The binder covered a largely helical surface of the nucleotidyl transferase AbiEii toxin, from a type IV toxin-antitoxin system of Halorubrum ezzemoulense. Hydrophobic side chains lay among charged ones there, with loops along the edge. All structures, and every gain, loss or tie described here, were computed rather than measured.

Target sequence: MLSASPSGSSPEAVASNRLYSVEEIFAEKLRAIYQRGAARDYYDLYQLLETDSVAINFADVEPAFDAKCKHDGLTVDLNDGLPDEQQETIRHQWETTLPDLTGDPPAFEMVWEQLDTAISQQGSP

Starting binder, a 64-residue minibinder: MSEAQRRRLAELRERHRRLSEFKPFFLKGAAADPDYSPEKVGKFRAYFERRLAEYREAIRRVLQ

The two are predicted to dock like this:
Amino acid sequence: MLSASPSGSSPEAVASNRLYSVEEIFAEKLRAIYQRGAARDYYDLYQLLETDSVAINFADVEPAFDAKCKHDGLTVDLNDGLPDEQQETIRHQWETTLPDLTGDPPAFEMVWEQLDTAISQQGSP
Amino acid sequence: MSEAQRRRLAELRERHRRLSEFKPFFLKGAAADPDYSPEKVGKFRAYFERRLAEYREAIRRVLQ
Repeated sequence: MLSASPSGSSPEAVASNRLYSVEEIFAEKLRAIYQRGAARDYYDLYQLLETDSVAINFADVEPAFDAKCKHDGLTVDLNDGLPDEQQETIRHQWETTLPDLTGDPPAFEMVWEQLDTAISQQGSP
Repeated sequence: MSEAQRRRLAELRERHRRLSEFKPFFLKGAAADPDYSPEKVGKFRAYFERRLAEYREAIRRVLQ
């Protein structure tokens, strides 16, 4: 006699299946970088890392990111890091446009380096 | 309380404060983004509210 599904009823499992996780939010903003690339998107990703990095499981980010990219027709390998061709454009926006939104944003080079490092470690167990 | 507990408490309070400040900024941008339905913005809001509550509970536990 099989007992009814206890495995899917934990609060953690329910949150992963139905409610938005930080990994899904991160993955959605990360996809936006590769599709459009705006300084605001980089800022949001950095703030997610800065405020909630202990909670972010990057092993869960990658499959969510891959699914969103597949839906949009994008092919991206996170092991290659941030799209280097965007760097000068985003630096310019960081200096000229982003302060109107954030006031006093963190240093661009630090943000770029930290995001690049965080996402290029995808695929390690 | 011990010095280790004092540092833990300060860390938890700082994380709660930073997330509290980021929440309205993020949600305002998401609400203005045509790619995000009001339902999706609501899911973002629920995430932030849940995390903030978790930090408050962790703080409460240290203070016990």

The binder presented two helices and their connecting loop. F22, F25 and F26 in its first helix, and F44 and Y47 in its second, made an aromatic face against the target. Each mutant was built on and compared with the template, the best design so far.

R51K altered a second-helix arginine that formed a salt bridge with target D52. The predicted interaction with the target was essentially unaffected. The lysine kept no steady contact, suggesting that the bridge was dispensable.

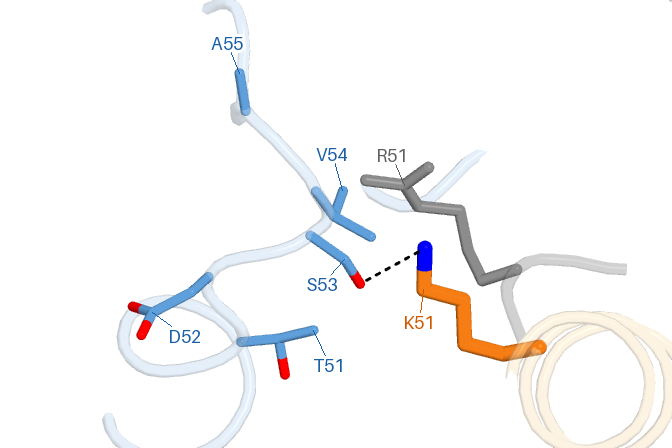
R51K near target D52, with the old side chain gray, the new one orange and target residues blue. Dashes in these pictures mark polar contacts in a single prediction; a bond that most other predictions lack is treated as absent in the text.

P24R replaced a first-helix proline that had no steady target contact. With this substitution, binding was expected to increase, and the mutant became the template. The arginine made no steady contact either, and binder R18 lost its salt bridge to target E50. The contacts did not explain the gain, though removing a proline may have favored the helix.

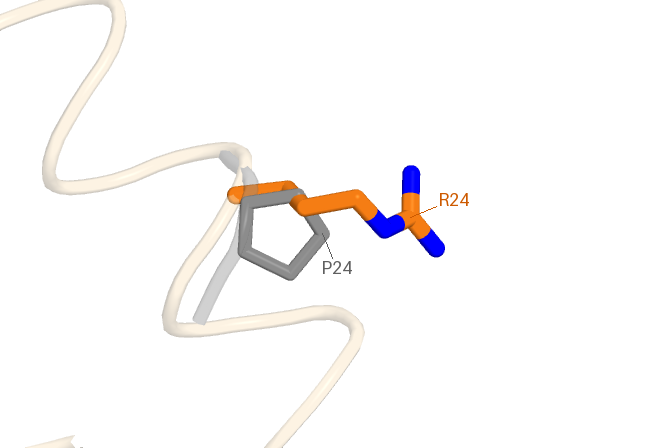
P24R, with no target residue close enough to be drawn.

F26R and Y47K came together. F26 had rested against target I25, K29 and D44, while Y47 had contacted target S21, V22 and I25 and hydrogen-bonded to D52. Bearing both substitutions, the binder was predicted to bind far less strongly. It could not be placed reliably on the target. Burying charges in place of rings was probably costly, but the blame could not be divided.

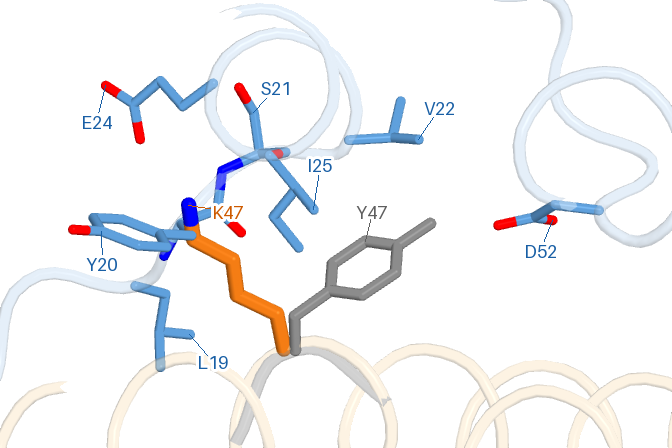
Y47K overlaid on the template's pose, near target V22, I25 and D52.

D35E lengthened a loop residue that paired with target R36. Under D35E, predicted binding was about the same. The glutamate formed salt bridges with both R31 and R36 of the target, so either acid seemed to suit this basic patch.

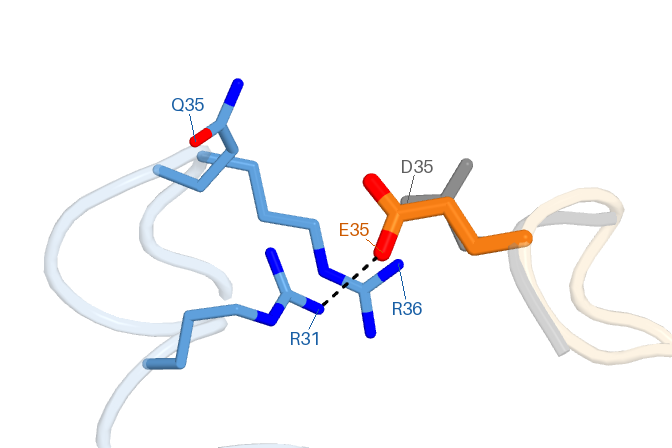
D35E near target R31 and R36.

R24V and K40L changed an arginine without steady contacts and a second-helix lysine that only grazed target Y20 and E28. The net result was no real change in modelled binding. The valine stayed free of the target, and the leucine settled against Y20 without evident benefit to the pair.

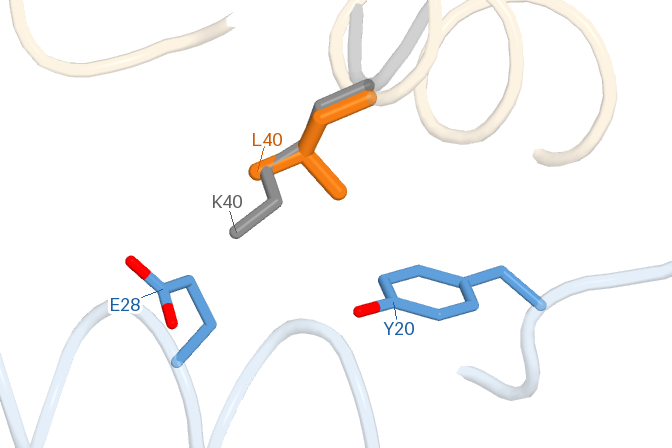
K40L near target Y20 and E28.

R50Q replaced a second-helix arginine that lay against target L19. This mutant would presumably bind on par with the template. The glutamine held no steady contact, implying that the arginine's packing had contributed little.

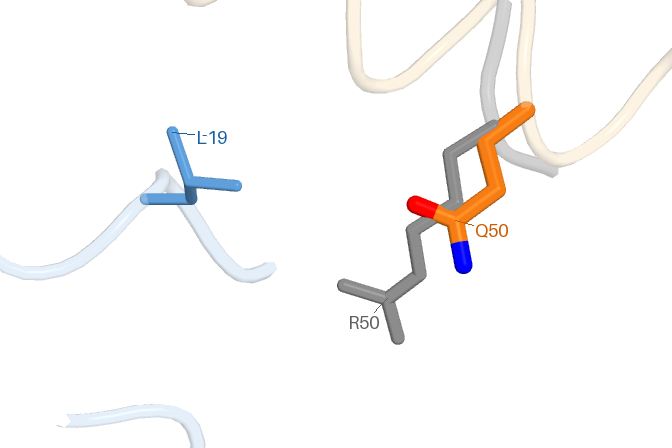
R50Q near target L19.

F26A removed the ring that met target I25, K29 and D44. The computed interaction suffered greatly. Alanine only brushed D44, and binder Y36 lost its hydrogen bond to target E28, although binder K40 now leaned on E28. This single substitution isolated F26, whose ring probably filled the space against I25 and the nonpolar stem of K29.

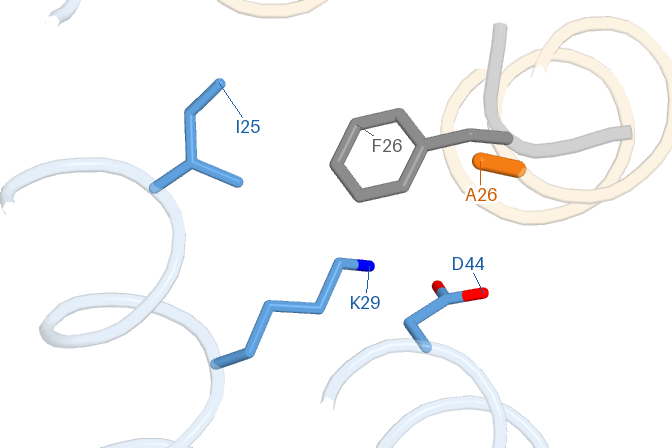
F26A near target I25, K29 and D44.

A46I enlarged a second-helix alanine in faint contact with target L19. Binding was expected to stay level with the template. The isoleucine hardly reached L19 either, so its added bulk apparently went unused.

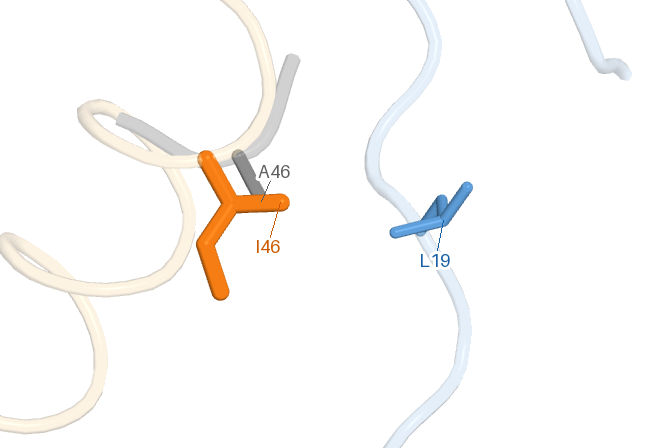
A46I near target L19.

R24E and K43Q reversed the charge at a position without steady contacts and neutralized a second-helix lysine lying on target Y20. With both substitutions, the binder had about the same predicted strength. The glutamate made no steady contact, and the glutamine still lay on Y20. Arginine, valine and glutamate had now all appeared acceptable at binder position 24, consistent with proline removal explaining the earlier gain.

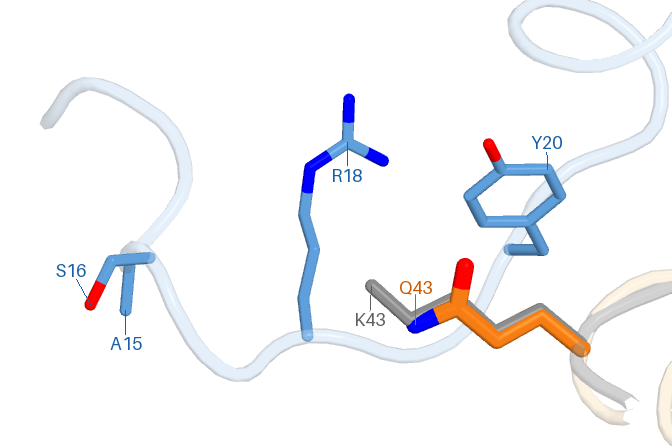
K43Q near target R18 and Y20.

K43L put a hydrophobic side chain in place of that same lysine on target Y20. Modelled binding was largely unaffected. Leucine contacted target R18 as well as Y20, suggesting that this position needed only some carbon chain beside the ring.

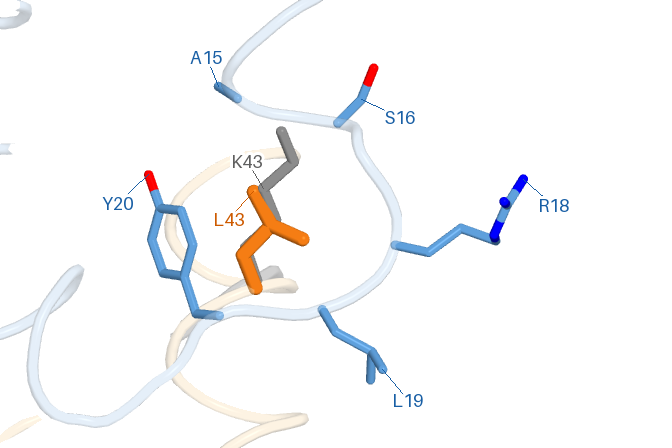
K43L near target R18, L19 and Y20.

F25L shrank a residue that nestled against target R40, Y43, L101 and T102 and made a backbone hydrogen bond to R40. The upshot was little change in predicted binding. Leucine retained only the T102 contact, so the extensive packing of F25 evidently mattered less than it appeared to.

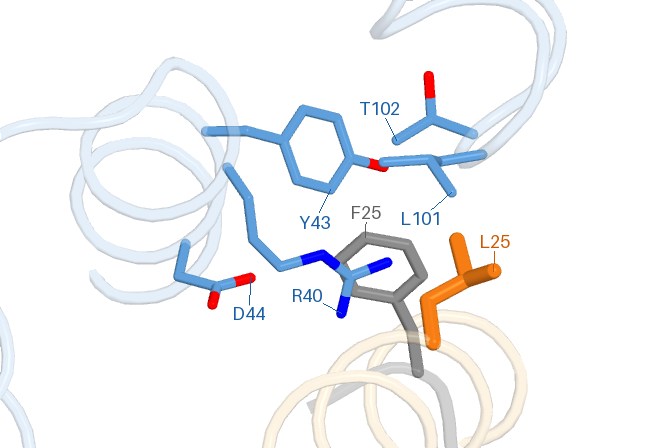
F25L near target R40, Y43, L101 and T102.

F26K and F44Y altered the ring against target I25, K29 and D44 and the ring against target Y20 and I25. This mutant was expected to bind far more weakly than the template, and no reliable binding arrangement emerged. Given the alanine result, losing F26 could have sufficed, and the effect of the added hydroxyl at binder position 44 remained unknown.

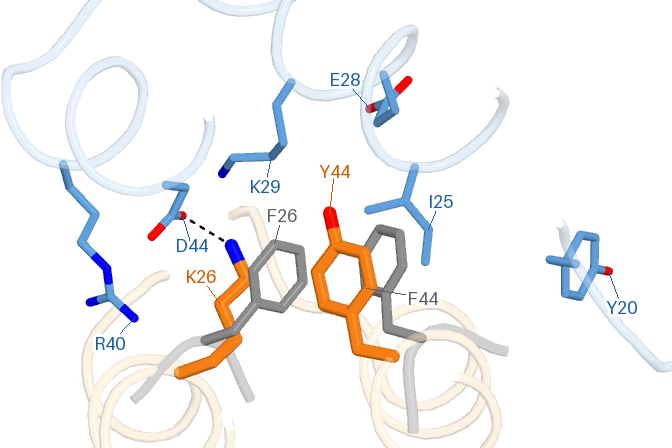
F26K and F44Y near target Y20, I25, K29 and D44.

F26E placed an acid where the ring had contacted target I25, K29 and D44. The predicted interaction suffered, though less than with alanine. Glutamate formed salt bridges with target K29 and R40 but sat near the like-charged D44. Binder Y36 shifted from target E28 to K29, and binder F25 lost its backbone hydrogen bond. The salt bridges probably repaid only part of the lost hydrophobic packing.

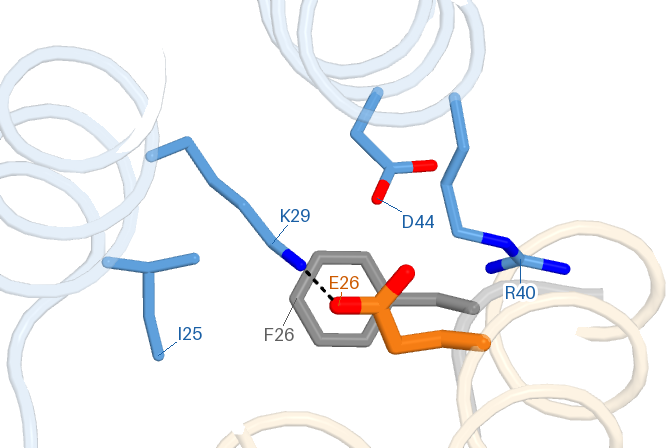
F26E near target I25, K29, R40 and D44.

F25L and F26V reduced both neighboring rings, one against target R40, Y43, L101 and T102, the other against I25, K29 and D44. Binding was expected to decrease sharply. Leucine kept only T102, valine scarcely reached D44, and binder K40 came near the like-charged target R31. Since F25L alone had been tolerated, the valine was the likelier cause, being hydrophobic but apparently too small.

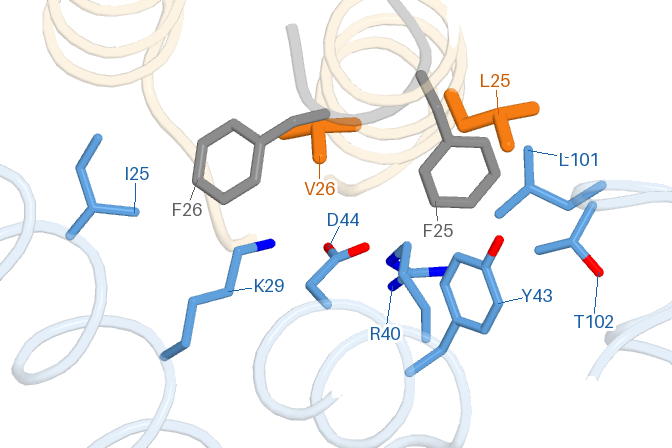
F25L and F26V near target I25, K29, D44 and T102.

R18Y and F25Y changed a first-helix arginine resting on target T51 and the ring against target R40, Y43, L101 and T102. Carrying both, the binder was predicted to bind about as strongly as before. The tyrosines kept that packing and hydrogen-bonded to target Q47 and D44 respectively, while binder F22 lost contact with D44. The new bonds may merely have replaced bonds to water.

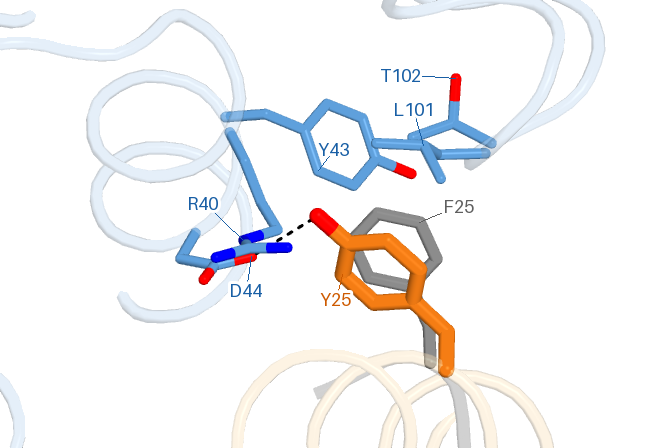
F25Y near target R40, Y43, D44, L101 and T102.

K40Q and R50N neutralized the lysine skimming target Y20 and E28 and the arginine on target L19. Under this pair, predicted binding was better, and the mutant became the template. The glutamine lay against Y20, while the asparagine lightly touched target G8, S9, S10 and L19. Binder K43 and A46 now packed against target L19, and binder R51 against G8, although F25 lost its backbone hydrogen bond. The second helix may have seated more closely, but neither substitution could be credited alone.

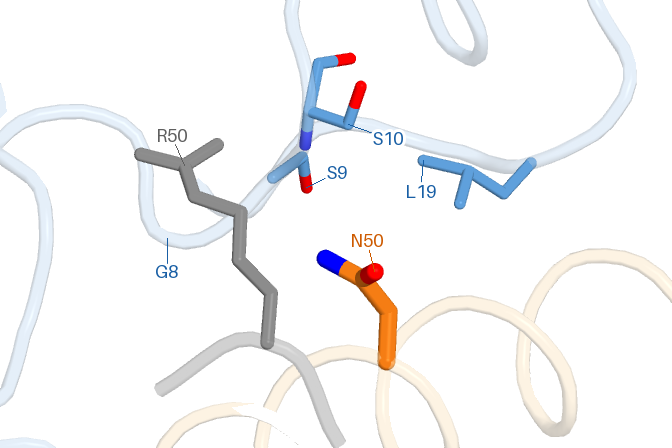
R50N near target G8, S9, S10 and L19.

That mutant, carrying P24R, K40Q and R50N, was the best overall. It was predicted to bind far better than the starting design, with a confidently modelled interface.

Final binder: MSEAQRRRLAELRERHRRLSEFKRFFLKGAAADPDYSPEQVGKFRAYFENRLAEYREAIRRVLQ

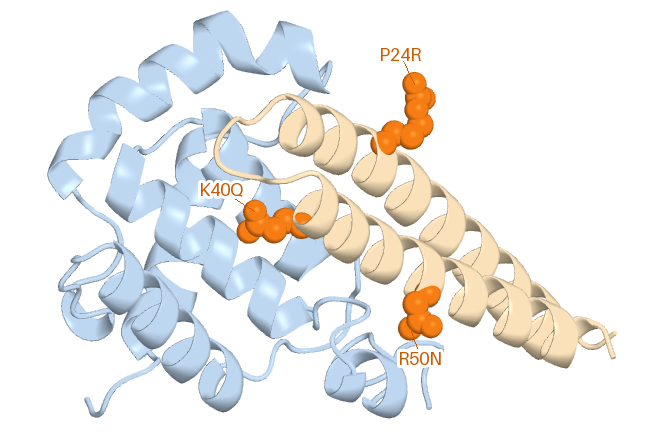
The final complex, with the target pale blue, the binder pale orange and side chains differing from the start as orange spheres.

Above all, the predictions favored a large hydrophobic ring at binder position 26, against target I25 and K29. Small or charged replacements were disfavored. The best design also kept binder F22 against target Q47 and L48, F44 against Y20 and I25, and Y47 against V22 and I25 with a hydrogen bond to D52, although none was tested alone. Binder position 25 accepted leucine or an aromatic ring, and either acid at 35 suited target R36.

Elsewhere, the predictions favored avoiding proline at binder position 24 and pairing neutral amides at 40 and 50, beside target Y20 and L19. Extra salt bridges, hydrogen bonds or bulk around the rim brought no clear predicted gain by themselves.